Target, an HPr family phosphocarrier protein from Ureaplasma: MVRRKYIIKAKVEDFIKCISSLVNQTCDFSSSIKVHANNMKADGKSIINIMALGIVENTAVEFVANGDDEHEAIQRIHEILERYEVI

Starting nanobody, numbered sequentially: QVQLVESGGGSAQPGGSLRLSCAVSGSGIFPLLMGWFRQAPGKQRELVARILILRGLPNYADSVKGRFTISRDNGWNTVYLQSNSLKPEDSAVYYCNVDVLNLRTLDINEYWGQGTQVTVSS

Computed backbone of the complex, before any changes:
Amino acid sequence: MVRRKYIIKAKVEDFIKCISSLVNQTCDFSSSIKVHANNMKADGKSIINIMALGIVENTAVEFVANGDDEHEAIQRIHEILERYEVI
Amino acid sequence: QVQLVESGGGSAQPGGSLRLSCAVSGSGIFPLLMGWFRQAPGKQRELVARILILRGLPNYADSVKGRFTISRDNGWNTVYLQSNSLKPEDSAVYYCNVDVLNLRTLDINEYWGQGTQVTVSS
């Protein structure tokens, strides 16, 4: 199990642009992906689940990967968040 | 096919009120983020208000905080902008803006309304 925390620096309209790409790539991993924010948990492979967390600018988020490819999944998540400049 | 229907707008006196609405429709869609931008002549388009549909969480430009209220209907496909204590500087074309999830393709697409004029006389 690998986890990594971030503070979202992007406005919600920019973060939304990231989510489709994020989910599209997390679905390629066998690991379970969880997203924690605002005292709630979401399936990191579900756009609607992630959007229901209410992530906005300055929200603390945690990604948790658990499975055979957990390190690769966490690294890929980090790269996507950097590419979209939401961290 | 996504369709936006804008309504409301028109003229008001300073201190008056107007209510704008924007409805999104289409088969197999889920609205994620809905709101308004506005543009006055010679000025850049600016955010007025947005609401995150799943949480009902609004966000406002500083210039309208305390005067404007954005809300969603029970069906989550229509939003309203209640614009109170109107000022001449609120005069602009107001554009509905939405981000919509396509439930079949999982794409998120942005749509803009045609705009509605709001005029506050001095």

None of these binders was made or assayed; all structures and binding effects are predictions.

## Mutant 1

Computed binding went down with Leu32Tyr. In the binder's CDR1, Leu32 had rested against target Met51. The mutant could not be placed reliably, so a poor fit for the larger, more polar ring was only an inference.

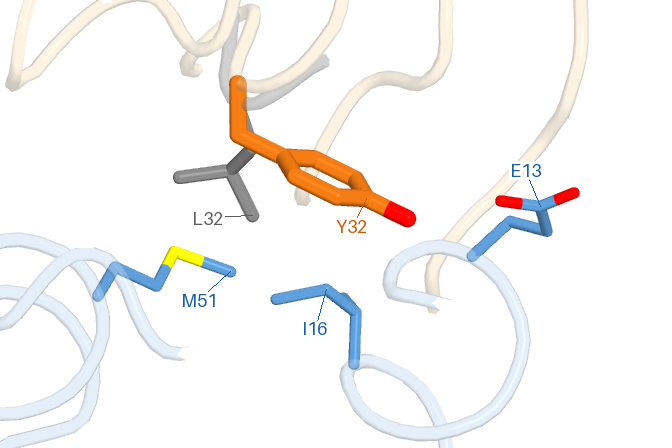
Leu32Tyr near target Glu13, Ile16 and Met51, with the old side chain gray, the new one orange and target residues blue. Throughout, dashed lines are the polar contacts of just the one model drawn; the text goes by what most predictions agree on, which may be fewer bonds.

## Mutant 2

Asp99Leu/Asp107Glu was predicted to boost binding greatly and became the working design. In CDR3, Asp99 had only grazed target Ile16, whereas leucine packed against both Glu13 and Ile16. Binder Glu110 also gained a salt bridge to target Lys17. Position 107 made no lasting contact in either form. Exchanging an acid near Glu13 for a hydrophobic group plausibly helped, although neither replacement was tested alone.

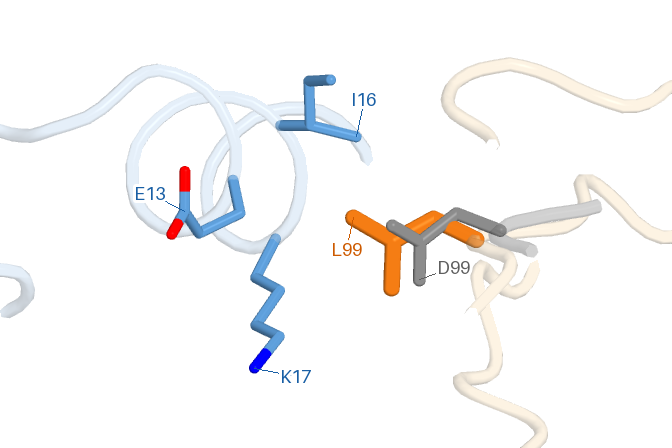
Asp99Leu beside target Glu13, Ile16 and Lys17.

## Mutant 3

Predicted affinity was far lower for Arg50Val/Leu101Val. Binder Arg50 had contacted target Val12, while Leu101 had covered target Ile47 and Ile48. The short, branched valines may have fitted these surfaces poorly, but no dependable model emerged.

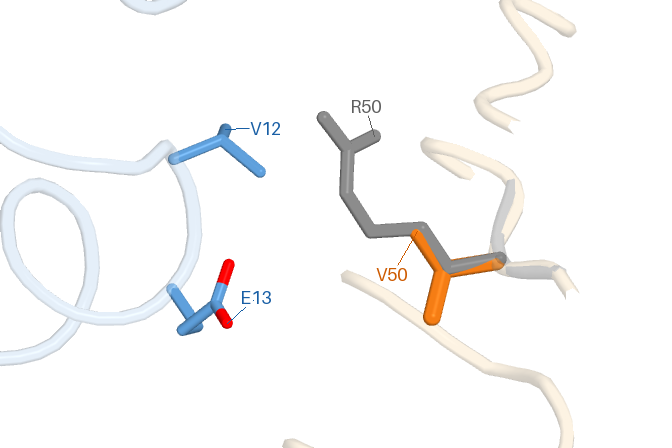
Arg50Val overlaid on the earlier pose, with target Val12 and Glu13.

## Mutant 4

Leu99Glu/Leu101Trp was computed to be highly unfavorable. The leucines had engaged target Glu13, Ile16, Ile47 and Ile48, and the mutant's placement was uncertain. Glutamate may have been repelled by Glu13, and tryptophan may have been too bulky.

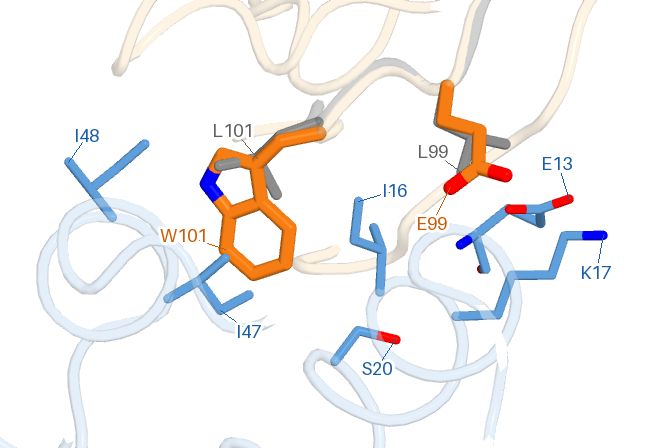
Leu99Glu/Leu101Trp overlaid on the earlier pose, near target Glu13, Ile16, Ile47 and Ile48.

## Mutant 5

With Leu101Asp/Ile108Arg, computed binding fell sharply. Binder Leu101 had lain against target Ile47 and Ile48, and binder Ile108 against target Ile16 and Ser20. No reliable complex resulted, possibly because burying charges on this largely nonpolar surface was costly.

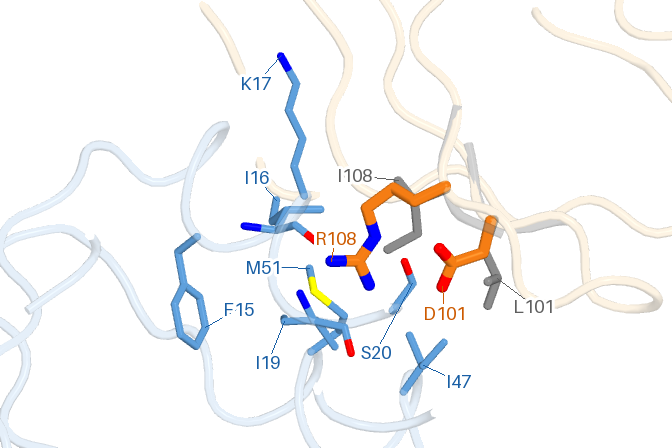
Leu101Asp/Ile108Arg overlaid on the earlier pose, near target Ile16, Ser20 and Ile47.

## Mutant 6

Leu32Phe/Leu52Phe was predicted to diminish binding severely. The leucines had met target Met51 and Gly54, respectively, while the new contacts could not be assigned. Since phenylalanine is also hydrophobic, size or shape was the likelier problem.

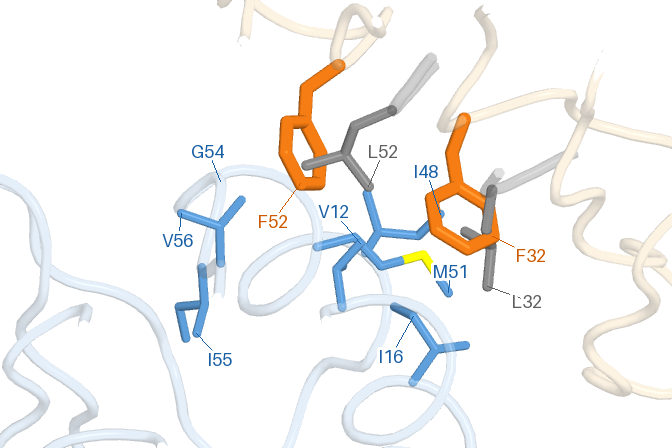
Leu32Phe/Leu52Phe with target Val12, Met51 and Gly54.

## Mutant 7

Leu33Tyr/Leu57Gln gave much lower predicted affinity. Binder Leu33 had spanned target Val12, Glu13 and Ile16; tyrosine kept only Val12 and reached Met51. Position 57 lost its faint contacts. Binder Phe30, Leu52 and Ile108 separated from target Ile48, Gly54 and Ser20, respectively, suggesting that the ring displaced the interface. New contacts from binder Arg55 to target Met40, and from the binder's Leu106 backbone to Ser20, apparently did not compensate.

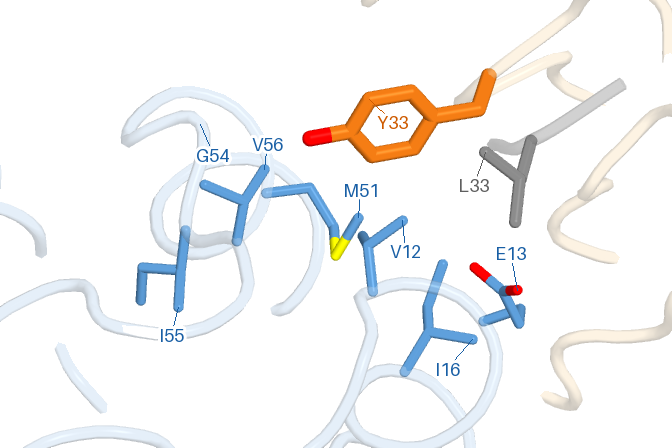
Leu33Tyr among target Val12, Glu13, Ile16 and Met51.

## Mutant 8

Computed binding went up with Leu54Met/Leu106Gln, and both replacements entered the working design. In CDR2, methionine lay against target Met51 and Ala52, as leucine had. Position 106 still only brushed target Ser20 and Ile47. The contacts did not explain the gain.

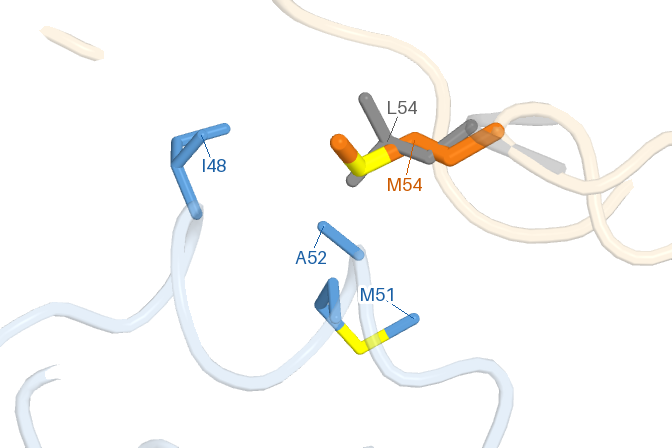
Leu54Met beside target Ile48, Met51 and Ala52.

## Mutant 9

Leu33Phe/Arg55Asp was computed to be strongly unfavorable, and its binding mode was unresolved. A ring at binder position 33 may again have fitted poorly against target Val12, Glu13 and Ile16. Binder Arg55 had hydrogen-bonded to the backbone of target Leu53, a role ill suited to the shorter aspartate, whose side chain lacks a donor.

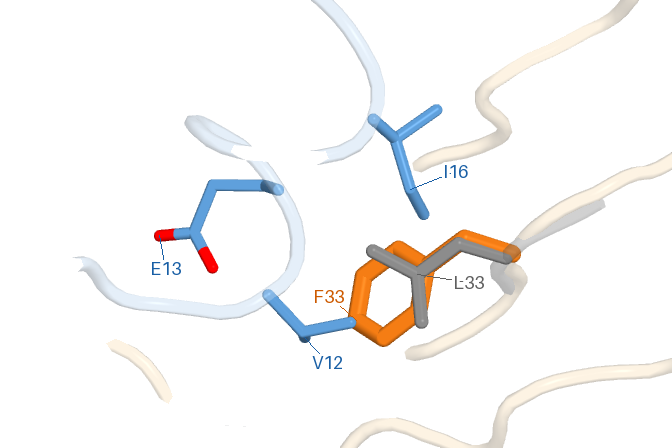
Leu33Phe overlaid on the earlier pose, with target Val12, Glu13 and Ile16.

## Mutant 10

Predicted affinity was lower with Met54Ile/Leu99Arg. Isoleucine preserved the contacts with target Met51 and Ala52. Arginine traded packing against target Glu13 and Ile16 for a hydrogen bond to the Glu13 backbone, and binder Glu110 lost its bridge to target Lys17. These losses probably outweighed new contacts made by binder Arg50, Arg55 and Ile108.

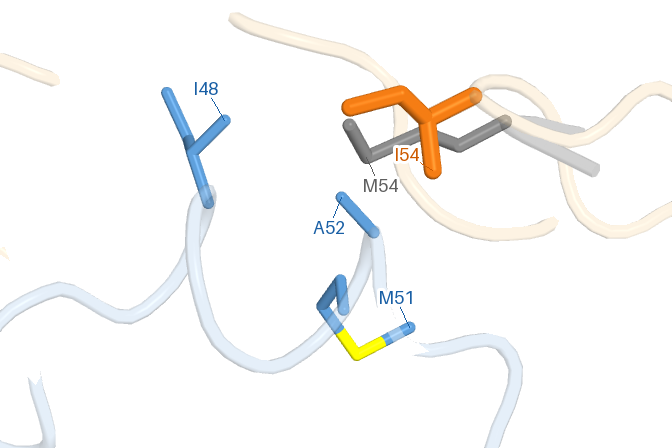
Met54Ile near target Ile48, Met51 and Ala52.

## Mutant 11

Leu33His/Gln106Val sent computed binding steeply down and yielded no trustworthy pose. Binder Gln106 had been peripheral, so the likelier cause was the polar ring replacing leucine against target Val12, Glu13 and Ile16.

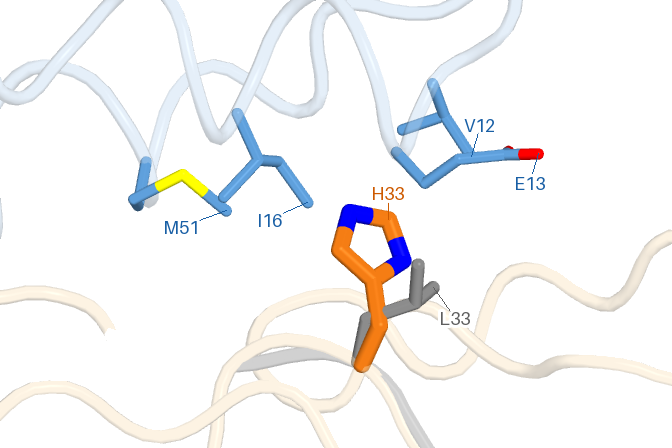
Leu33His overlaid on the earlier pose, with target Val12, Glu13 and Ile16.

## Mutant 12

Phe30Tyr/Arg55Phe was predicted to diminish binding. Tyrosine retained the contact with target Ile48. Binder Phe55 lay against target Ala52 and Gly54 but gave up the hydrogen bond to the Leu53 backbone, and binder Leu52 lost contact with Gly54. The target backbone here may have preferred a polar partner, although the added hydroxyl at position 30 could also have contributed.

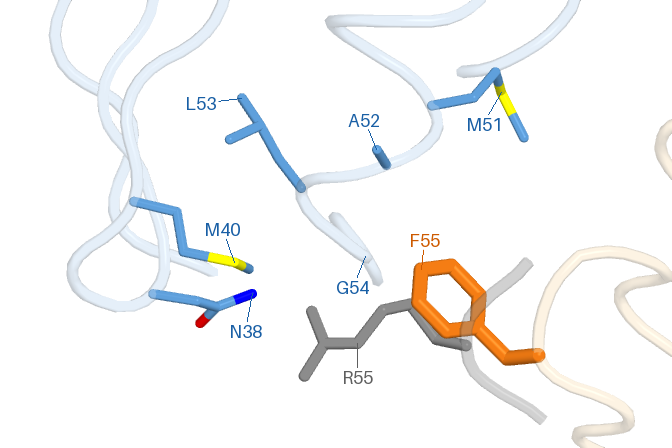
Arg55Phe beside target Ala52, Leu53 and Gly54.

## Mutant 13

For Leu52Met/Leu57Ile, computed binding went down. Methionine kept target Gly54 and added Val12, while position 57 lost its marginal contact with target Val56. Binder Arg55 gained a hydrogen bond to the backbone of target Ala52. These changes offered no clear reason for the decline.

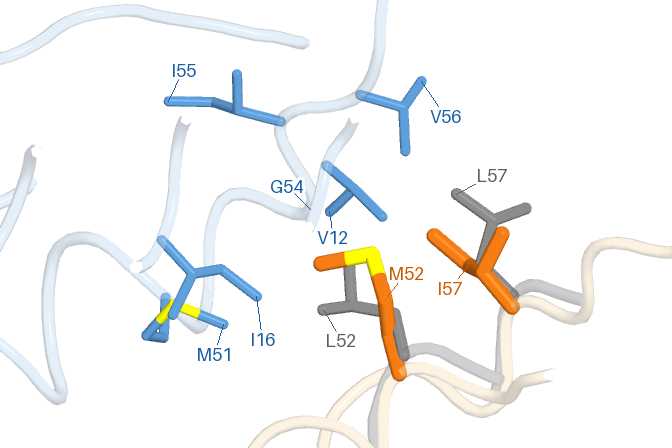
Leu52Met/Leu57Ile near target Val12, Gly54 and Val56.

## Mutant 14

Met54Ile/Arg55Gln was computed to be favorable and became the working design. Isoleucine stayed against target Met51 and Ala52. Glutamine exchanged arginine's bond to target Leu53 for hydrogen bonds to the Met51 and Ala52 backbone, and contacted target Gly54 as binder Leu52 left it. Its compact amide may have suited this helix end, though its effect was not separated from that of Met54Ile.

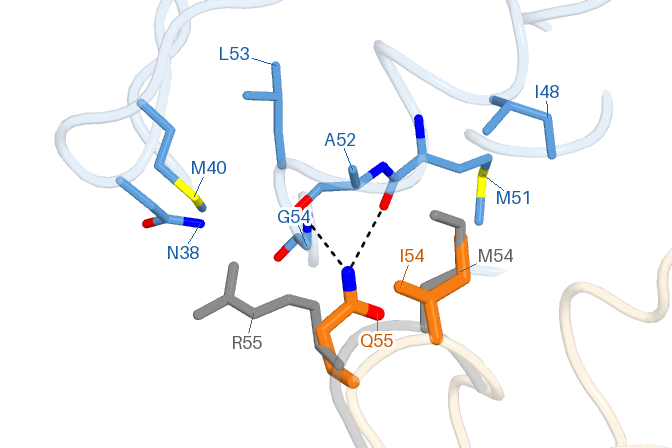
Met54Ile/Arg55Gln with target Met51, Ala52, Leu53 and Gly54.

## Mutant 15

Predicted affinity was higher with Arg50Asn alone, which was carried forward. Arginine had touched target Val12 and formed a salt bridge with Glu13. Asparagine hydrogen-bonded to Glu13 instead, and binder Leu52 regained target Gly54. A smaller residue possibly let CDR2 settle while, unlike the earlier valine, keeping a polar contact.

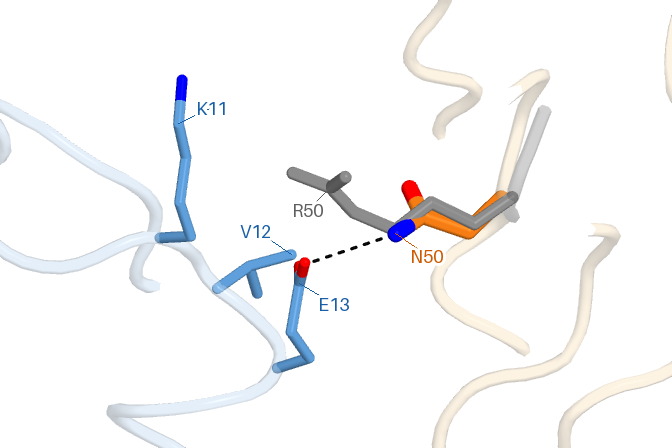
Arg50Asn beside target Lys11, Val12 and Glu13.

## Mutant 16

Gln55Arg/Leu101Thr was predicted to diminish binding. Arginine bonded to the target backbone at Ala52 and Leu53 rather than Met51 and Ala52. Threonine kept target Ile48 but lost Ile47, which binder Leu32 now touched. Binder Leu52 exchanged target Val12 for Met51, and binder Gln106 bonded to the backbone of target Lys45. Reduced hydrophobic coverage at position 101, the loss of glutamine, or both could have been responsible.

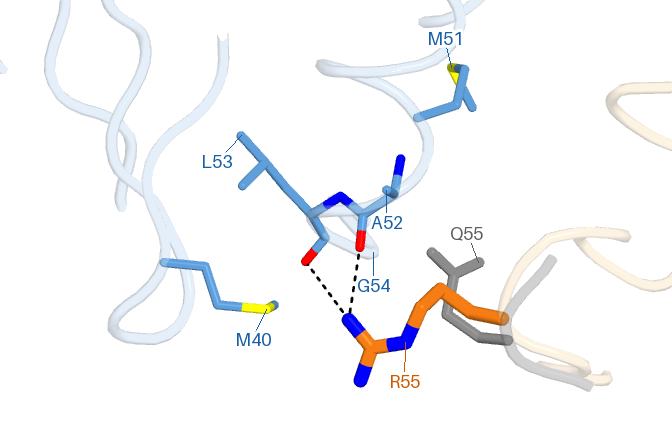
Gln55Arg near target Met51, Ala52, Leu53 and Gly54.

## Final design and target preferences

Mutant 15 was the best design, with far higher predicted affinity than the start. It carried Arg50Asn/Leu54Ile/Arg55Gln/Asp99Leu/Leu106Gln/Asp107Glu.

Final sequence: QVQLVESGGGSAQPGGSLRLSCAVSGSGIFPLLMGWFRQAPGKQRELVANILIIQGLPNYADSVKGRFTISRDNGWNTVYLQSNSLKPEDSAVYYCNVLVLNLRTQEINEYWGQGTQVTVSS

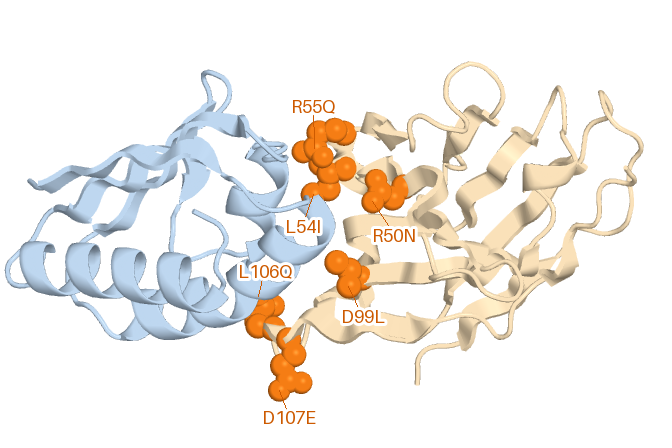
The final complex, with the target pale blue, the binder pale orange and side chains that differ from the start as orange spheres.

The predictions favored medium-sized aliphatic side chains over two helical patches. Binder Leu33, Leu99 and Ile108 surrounded target Ile16, while binder Leu32, Ile54 and Leu101, joined by the aromatic Phe30, covered target Ile47, Ile48, Met51 and Ala52. Binder Leu52 spanned target Val12 and Gly54. Polar contacts completed the modelled interface: binder Asn50 with target Glu13, binder Gln55 with the target backbone, and binder Glu110 with target Lys17.

The predictions disfavored mutants with rings at binder positions 32, 33 or 52, either charge at 99, or departures from leucine at 101. Most of these replacements came in pairs, so their individual effects remained inferences.